Interviewer: The target is a DUF2958 domain-containing protein from Spirochaetota, with this sequence: MILLPLEIEEQIPLLYSTENYKPENVSVIIKYFYPCGSATWYVTEYSPADKLFFGFAELLRGEGELGYFSLAELSNFKDKYGIGIERDVNFSGCLLQVILNGKRP

The starting nanobody, numbered sequentially like the target, is: QVQLVESGGGLVQPGGSLRLSCVASGFTSSYYVMNWFRQAPGKEREFVAGVRIGFSLTYYADSVKGRFTVSRDDAKNTVYLQMNSLKPEDTGVYYCKRSIHLSSEDLWGQGTQVTVSS

Co-folded model of the target and the binder:
Amino acid sequence: MILLPLEIEEQIPLLYSTENYKPENVSVIIKYFYPCGSATWYVTEYSPADKLFFGFAELLRGEGELGYFSLAELSNFKDKYGIGIERDVNFSGCLLQVILNGKRP
Amino acid sequence: QVQLVESGGGLVQPGGSLRLSCVASGFTSSYYVMNWFRQAPGKEREFVAGVRIGFSLTYYADSVKGRFTVSRDDAKNTVYLQMNSLKPEDTGVYYCKRSIHLSSEDLWGQGTQVTVSS
């Protein structure tokens, strides 16, 4: 599947552009997930030049963290069955603070 | 070789304060976040606070907002967690972690115990 369609890419705030907002006012635009596990990535910012996201990544339950992750990291991952990372097309967005408080919509 | 060392934990009464330190060595990355976590016995590890290194951006879980403050001293490669108005619910092992995504190597400190009890 296409992880970052152009129309979604154009809607994501640029990297560092949410620095003027409190986390309770920062929107999560994209949810990525690994369909065979619990790993999730919640995206709030993107740099087209660096192909780099900022957001909240949780590879193992209870180990979610704010950080940076690249489009290449997500696109290049394949498990031993060839299954990769997917974009949640049913994700309707949320505020970053919701994620920081432990919810995983 | 990057290493993270937490310190500053201890036993404190409800309403008291502690300052945790996370000292990083060997670290050279331009893009990372230093995150603080805590884990109480029998509970999952949870996010507490974070700071985007190189900027003044800080993030907090609602349970600690207004009571905890993250700060940094770039000259010492140290991130601090100032914990005020401590509650028994704040008891746990506190960890700092450099953000590592799909990497095969997670970088955690060893943790520091914070106990809030009368």
């Amino acid at each position: 599947m296409i992880l970052l369609p152009l129309e979604i890419e154009e809607q994501i705030p640029l990297l560092y552009s949410t620095e003027n907002y409190k986390p309770e006012n920062v929107s999560v635009i994209i949810k990525y997930f690994y369909p065979c596990g619990s790993a999730t990535w919640y995206v709030t910012e993107y740099s087209p030049a660096d192909k780099l996201f900022f957001g909240f990544a949780e590879l193992l339950r209870g180990e979610g963290e704010l950080g940076y992750f690249s489009l290449a990291e997500l696109s290049n991952f394949k498990d031993k069955y060839g299954i990769g990372i997917e974009r949640d097309v049913n994700f309707s967005g949320c505020l970053l603070q919701v994620i920081l408080n432990g919810k995983r919509p | 070789q990057v290493q993270l060392v937490e310190s500053g934990g201890g036993l404190v009464q409800p309403g008291g304060s502690l300052r945790l330190s996370c000292v990083a060595s060997g670290f050279t990355s331009s893009y990372y976040v230093m995150n603080w976590f805590r884990q109480a016995p029998g509970k999952e590890r949870e996010f507490v606070a974070g700071v985007r290194i190189g900027f003044s951006l800080t993030y907090y879980a609602d349970s600690v907002k207004g009571r905890f403050t993250v700060s940094r001293d770039d000259a010492k490669n140290t991130v601090y967690l100032q914990m005020n108005s401590l509650k028994p619910e704040d008891t746990g092992v506190y960890y700092c972690k450099r953000s590592i995504h799909l990497s095969s190597e997670d970088l955690w400190g060893q943790g520091t115990q914070v106990t809030v009890s009368s």

Designer: All structures and outcomes here are computed rather than measured, with each effect judged by comparing predicted interfaces.

Interviewer: The first candidate is R52I/L102Y. How does it fare?

Designer: It comes out far behind the starting design in the prediction, with no reliable binding arrangement. The binder's Arg52, in CDR2, forms a salt bridge with the target's Glu45, hydrogen-bonds to Tyr68 and lies against Tyr16 and Phe54. Isoleucine cannot make those polar bonds. Tyrosine also enlarges CDR3 position 102, beside the target's Trp41, Leu59 and Glu73, so either substitution could be responsible.

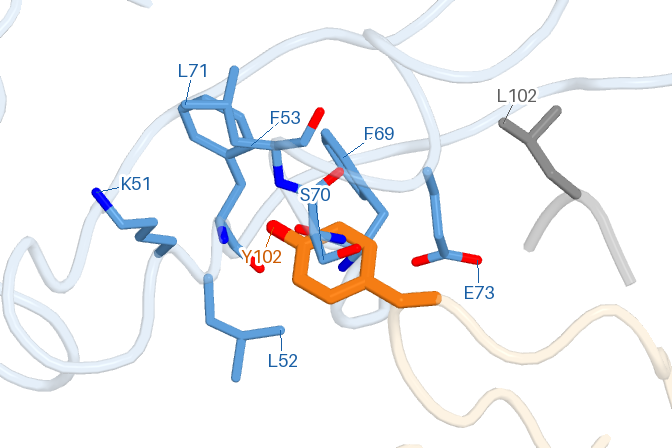
L102Y overlaid on the earlier pose near target Leu52, Phe69 and Glu73, with the old side chain gray, the new one orange and target residues blue. Dashes in these pictures mark polar contacts in a single prediction; some don't hold up in repeat predictions, and the text doesn't count them.

Interviewer: What about Y31D/Y59W?

Designer: The pair is predicted to diminish binding and yields no dependable pose. In CDR1, Tyr31 rests against the target's Tyr16, Leu52 and Tyr68. In CDR2, Tyr59 sits among the target's Pro23, Phe54, Leu66, Leu96 and Leu100. Aspartate may suit its greasy surroundings poorly, or tryptophan may be too large.

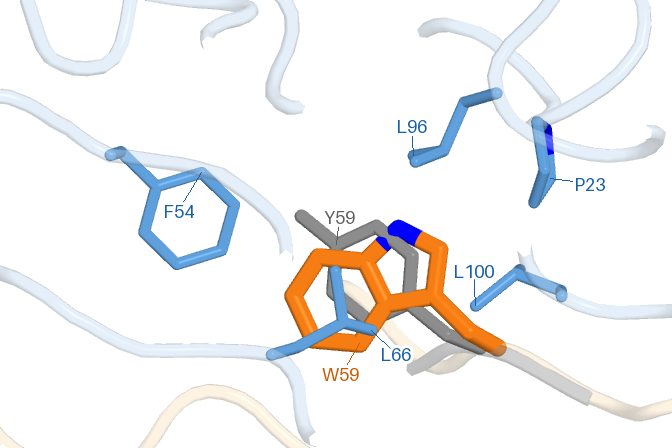
Y59W with target Pro23, Phe54, Leu66, Leu96 and Leu100.

Interviewer: And R52N alone?

Designer: It is predicted to bind far more weakly, and its placement is uncertain. Asparagine is polar but short and neutral, which suggests that reaching the target's Glu45 and Tyr68 takes arginine's length and charge.

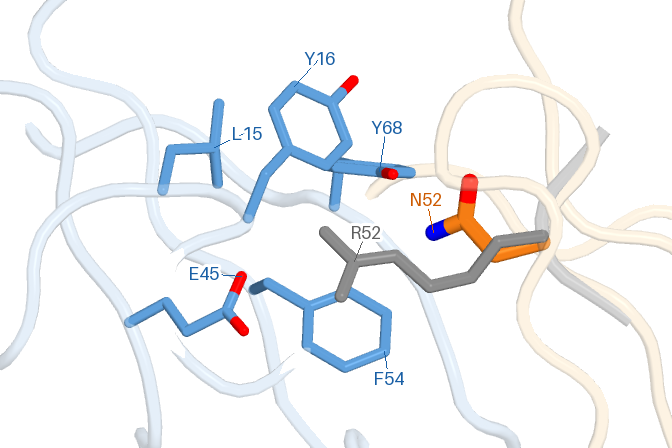
R52N overlaid on the earlier pose, with target Tyr16, Glu45, Phe54 and Tyr68.

Interviewer: What does Y31M/L102P do?

Designer: It comes out ahead in the prediction and becomes the current lead. Met31 only grazes the target's Tyr16 and Tyr68, and Pro102 only brushes Glu73. The binder's Asn35 and Arg52 also lose some packing, so the contacts don't explain the gain. Proline might stiffen CDR3, but neither substitution can be credited separately.

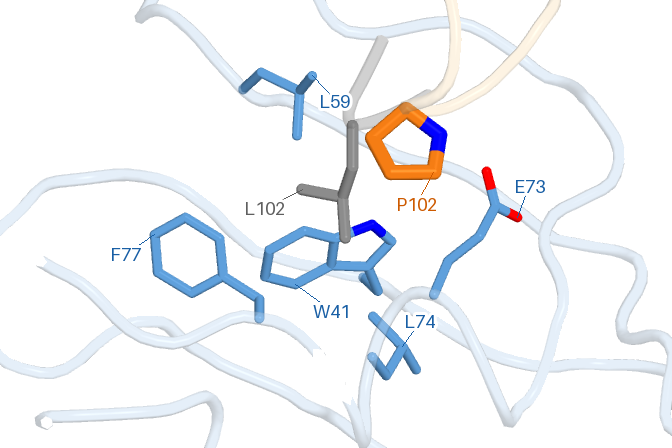
L102P with target Trp41, Leu59 and Glu73.

Interviewer: How does L57T compare with that lead?

Designer: It is predicted to boost binding, and Thr57 is carried forward. Leucine at this CDR2 position merely leans on the target's Glu19, whereas threonine hydrogen-bonds to it. A hydroxyl is plausibly a better neighbor for a carboxylate. The binder's Arg52 also regains contact with the target's Tyr16.

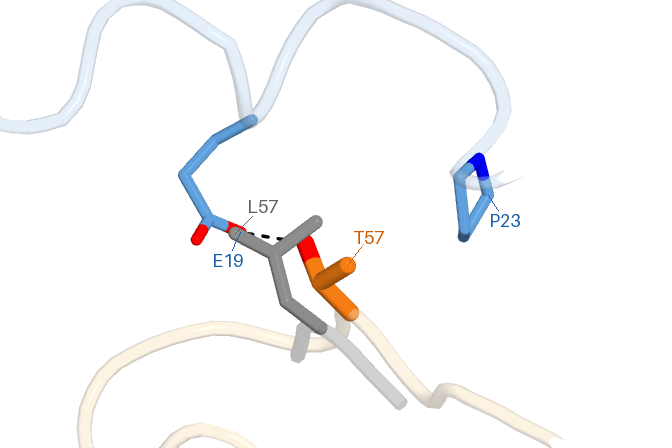
L57T with target Glu19 and Pro23.

Interviewer: What happens with P102R?

Designer: It falls far behind in the prediction. Pro102 lies against the target's Glu73, which might seem to invite a positive charge, but no trustworthy pose emerges. The long, flexible arginine may unsettle the loop.

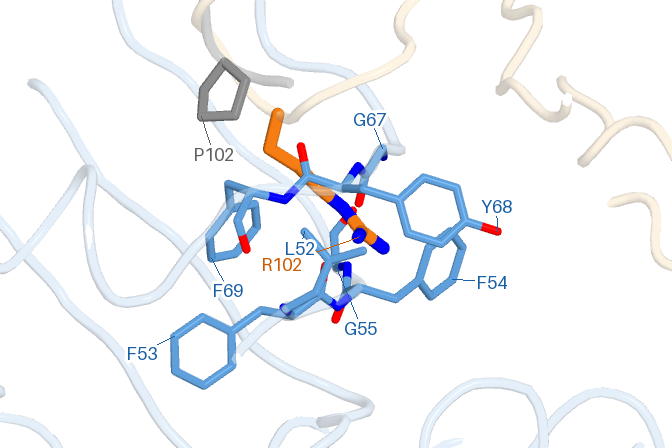
P102R overlaid on the earlier pose, with target Leu52, Phe54, Tyr68 and Phe69.

Interviewer: And F55Y/T58E, both in CDR2?

Designer: This candidate is predicted to bind more weakly. Tyr55 meets the target's Tyr16 and Glu19 as phenylalanine does, and Glu58, like threonine, hardly reaches Pro23. The binder's Pro102 slips off the target's Glu73. Added negative charge near an acidic surface might hurt, but the contacts offer no clear cause.

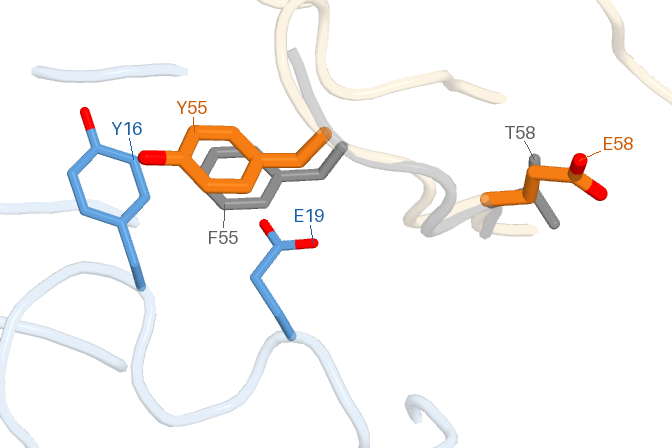
F55Y/T58E with target Tyr16 and Glu19.

Interviewer: Where does R52I/T57Y land?

Designer: Far behind in the prediction, without a settled pose. In the current lead, Arg52 forms salt bridges with the target's Glu19 and Glu45, and Thr57 hydrogen-bonds to Glu19. Replacing both probably dismantles this polar network, though their shares can't be separated.

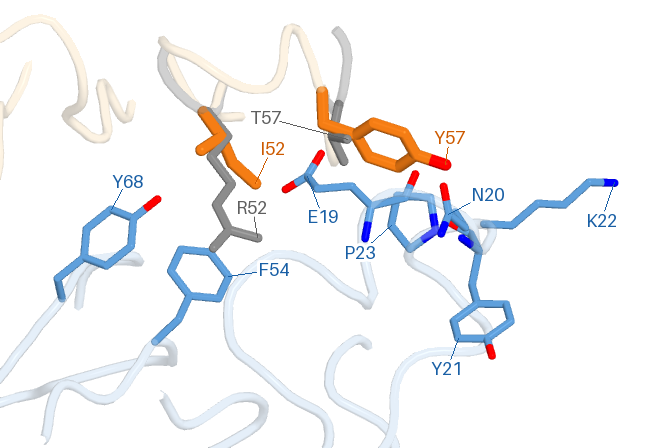
R52I/T57Y overlaid on the earlier pose, with target Glu19, Pro23, Phe54 and Tyr68.

Interviewer: What about G54K/F55L?

Designer: Tighter binding is predicted, making this the current lead. The binder's Gly54 has no consistent partner, while lysine reaches the target's Tyr16, where its long stem could rest along the ring. Leu55 keeps phenylalanine's contacts with Tyr16 and Glu19, and Pro102 loosens from the target's Glu73. The lysine contact may help, but the substitutions arrive together.

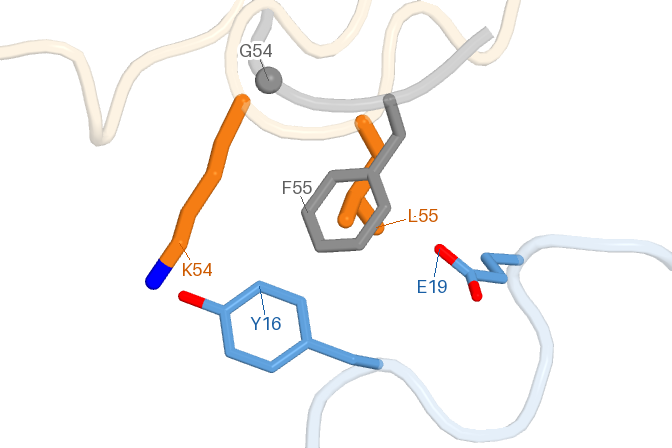
G54K/F55L with target Tyr16 and Glu19.

Interviewer: How does P102R do in this background?

Designer: It is predicted to diminish binding sharply. Arginine only skims the target's Glu73, as proline does, and forms no salt bridge. The binder's Val33 shifts from the target's Phe54 to Tyr68, Tyr59 leaves Pro23, and Lys65 loses its hydrogen bond to Gln97. The disturbance seems to spread well beyond CDR3.

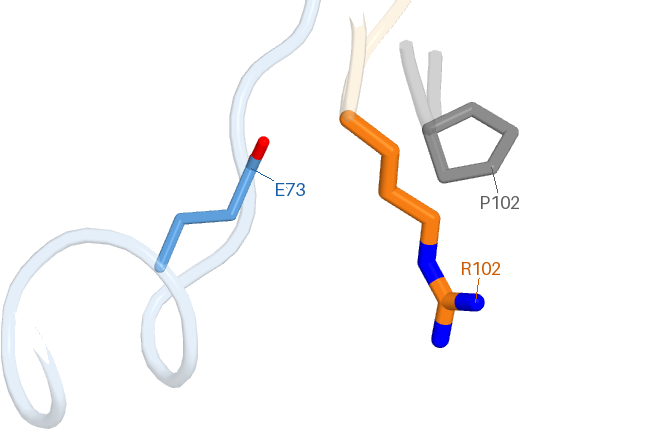
P102R with target Glu73.

Interviewer: And R52I by itself?

Designer: Much weaker binding is predicted, with no convincing placement. The loss now belongs to this substitution alone. Isoleucine could touch the target's aromatic rings, but presumably cannot replace arginine's bonds to Glu45 and Tyr68.

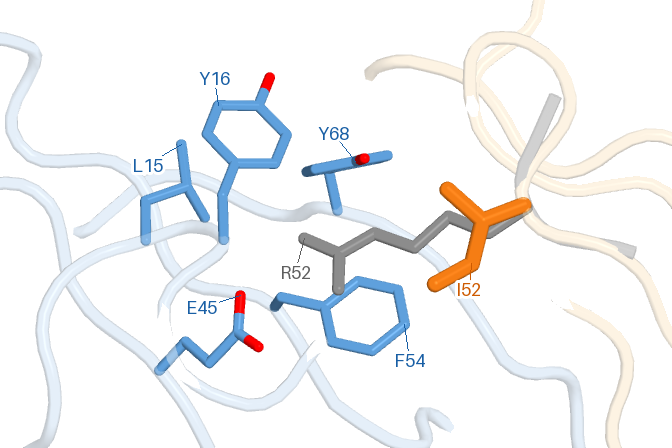
R52I overlaid on the earlier pose, with target Tyr16, Glu45, Phe54 and Tyr68.

Interviewer: What does Y59N do?

Designer: It comes out well behind in the prediction, by a large margin. Asparagine still touches the target's Leu66 and Leu100 but gives up Pro23, Phe54 and Leu96. Elsewhere, the binder's Phe47 leaves the target's Phe56, among other losses, and a new hydrogen bond from Asn35 to the target's Glu65 doesn't compensate. A small polar group apparently underfills this hydrophobic patch.

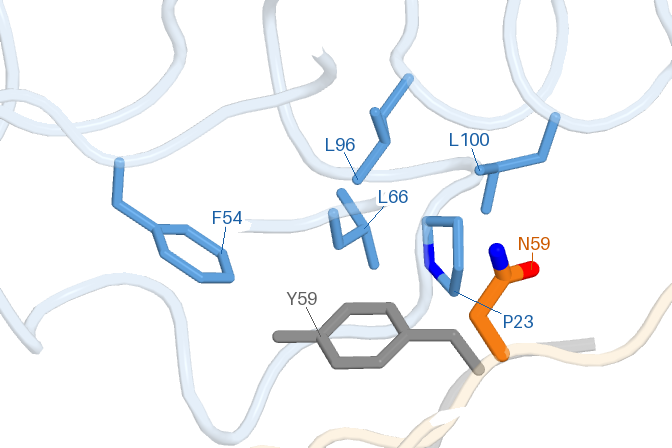
Y59N with target Pro23, Phe54, Leu66, Leu96 and Leu100.

Interviewer: And N35H/Y59S?

Designer: That pair is predicted to bind far more weakly, and the pose is unresolved. Serine would cover even less of that patch. Meanwhile Asn35, in CDR1, touches the target's Glu65 and hydrogen-bonds to the Leu66 backbone, a fit that bulkier histidine might spoil.

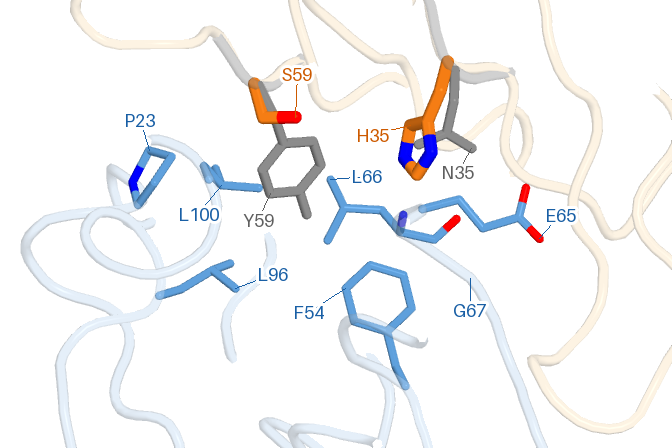
N35H/Y59S overlaid on the earlier pose, with target Phe54, Glu65, Leu66 and Leu100.

Interviewer: How about K54A/S104E?

Designer: The prediction puts it behind the current lead. Alanine scarcely reaches the target's Tyr16, and neither serine nor glutamate at CDR3 position 104 has a steady partner. The binder's Arg45 gains contact with the target's Gly62, but Asp106 approaches the like-charged Glu63. Lost packing and a more negative binder could both contribute.

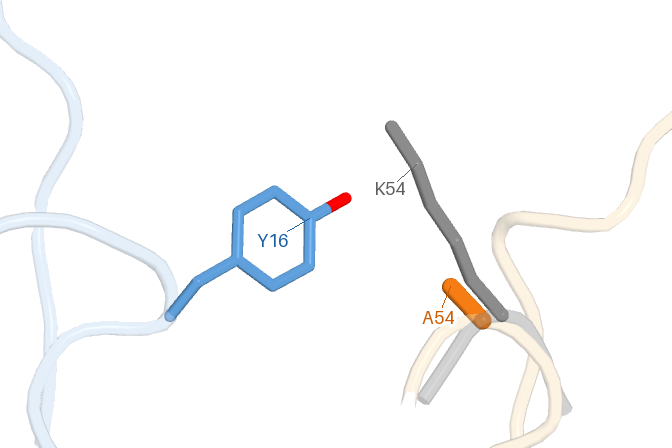
K54A with target Tyr16.

Interviewer: What happens with V33T/L55T?

Designer: It is predicted to boost binding and takes over as the current lead. In CDR1, Thr33 keeps the target's Leu66 but drops Phe54 and Gly67, and the binder's Tyr59 also leaves Phe54. Thr55 retains leucine's contacts and adds a hydrogen bond to the target's Glu19, which Arg52 and Thr57 now engage again. That polar cluster may outweigh the lost packing, though neither threonine is isolated.

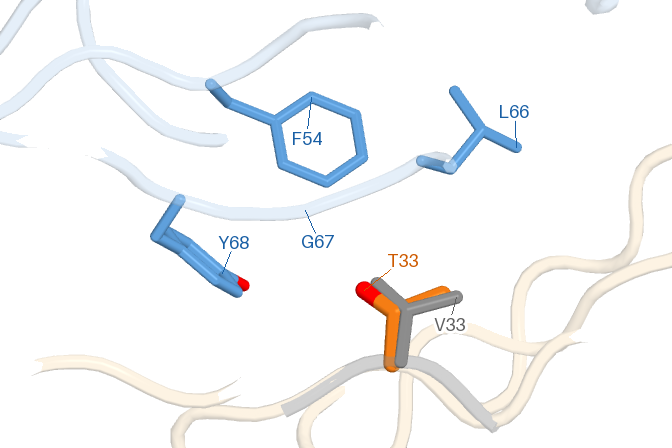
V33T with target Phe54, Leu66, Gly67 and Tyr68.

Interviewer: And Y32L/N35D, both in CDR1?

Designer: Binding is predicted to be far weaker, with no reliable pose. Tyr32 only grazes the target's Tyr68, so suspicion falls more on Asp35. It would place negative charge beside the target's Glu65 and lose the amide that can donate a hydrogen bond to the Leu66 backbone. The pair can't confirm that.

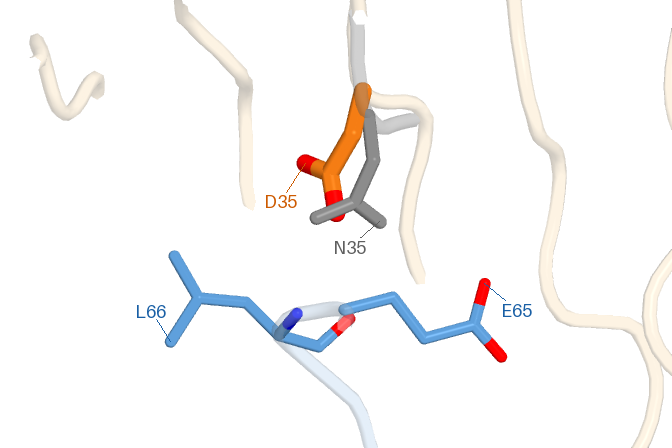
N35D overlaid on the earlier pose, with target Glu65 and Leu66.

Interviewer: What about R52I/H101I?

Designer: It trails far behind in the prediction. Ile52 keeps only the target's Phe54, losing the bonds to Glu19, Glu45 and Tyr68. In CDR3, Ile101 touches the target's Leu52 and Tyr68 but lacks histidine's hydrogen bond to Glu73. The binder's Thr55 and Thr57 also stop bonding to Glu19, suggesting that arginine organizes the cluster.

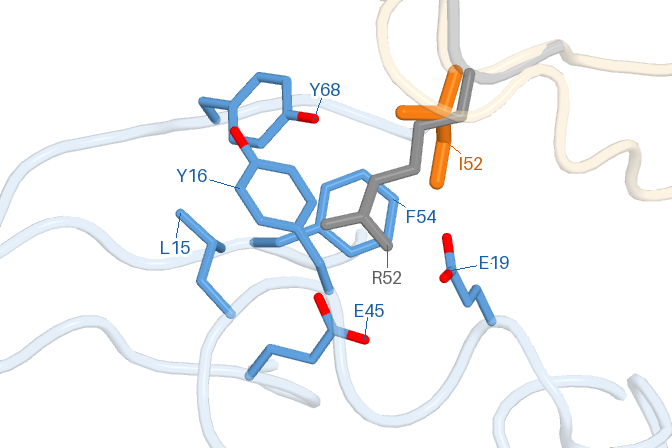
R52I with target Tyr16, Glu19, Glu45, Phe54 and Tyr68.

Interviewer: How does R52A/S99A fare?

Designer: It is predicted to diminish binding greatly. Ala99, in CDR3, touches the target's Glu65 just as serine does, while Ala52 retains only Phe54. The binder's Thr33 gains a hydrogen bond to the target's Leu66 backbone, but Thr55 and Thr57 again lose theirs to Glu19. The missing arginine is the likelier cause.

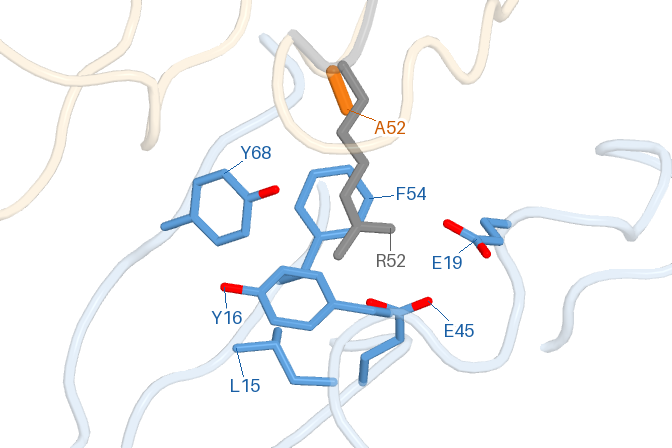
R52A with target Tyr16, Glu19, Glu45, Phe54 and Tyr68.

Interviewer: And Y59R?

Designer: It comes out far behind in the prediction and finds no dependable pose. Arginine is long, but it would set a charge among the target's Pro23, Leu66, Leu96 and Leu100, where tyrosine's flat ring probably fits better.

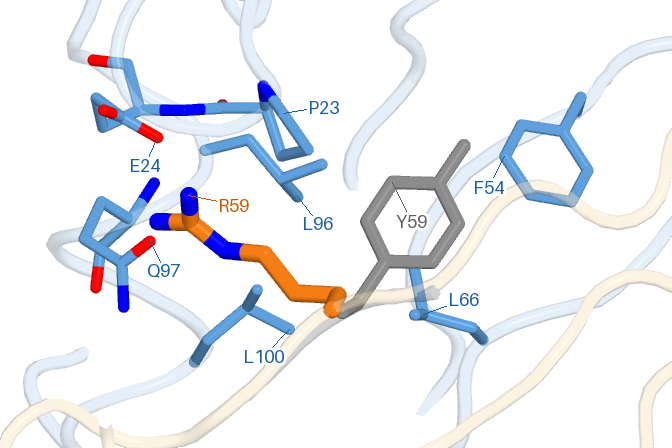
Y59R overlaid on the earlier pose, with target Pro23, Leu66, Leu96 and Leu100.

Interviewer: Which design is best overall?

Designer: The one carrying Y31M/V33T/G54K/F55T/L57T/L102P. It is predicted to bind far more tightly than the start, with a confidently modelled interface. Its sequence is: QVQLVESGGGLVQPGGSLRLSCVASGFTSSMYTMNWFRQAPGKEREFVAGVRIKTSTTYYADSVKGRFTVSRDDAKNTVYLQMNSLKPEDTGVYYCKRSIHPSSEDLWGQGTQVTVSS

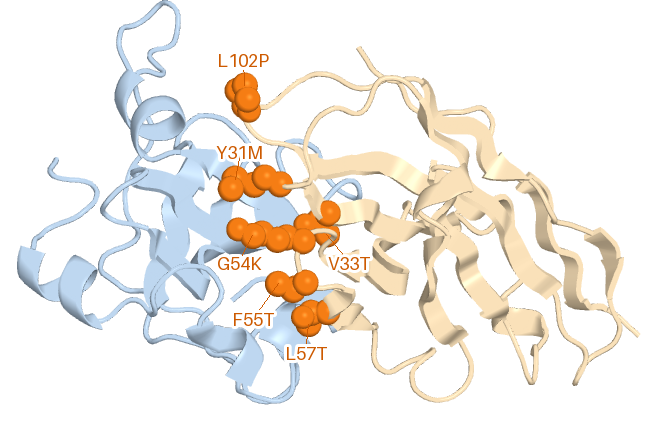
The final complex, with the target pale blue, the binder pale orange and side chains that differ from the start as orange spheres.

Interviewer: So what does this target want from a binder?

Designer: The predictions favor Arg52 reaching the target's Glu19, Glu45 and Tyr68, and Tyr59 covering its leucine-rich patch. Around the target's Glu19 they favor small hydroxyl side chains, most clearly Thr57 and probably Thr55, with Lys54 against the target's Tyr16. Met31, Thr33 and Pro102 come with improvements, but only in pairs.

The modelled interface also uses the binder's Asn35 at the target's Leu66 backbone, Lys97 at Glu65, and His101 and Ser103 at Glu73. The framework adds aromatic contacts from Phe37, Phe47 and Trp108, and polar ones from Glu44, Asp62 and Lys65, none probed by substitution.

The predictions argue against short or greasy replacements for Arg52, small polar or charged residues at 59, and arginine at 102. More tentatively, they discourage replacing Asn35 or adding negative charge, since every candidate that introduces an aspartate or glutamate comes out behind, though always alongside another substitution.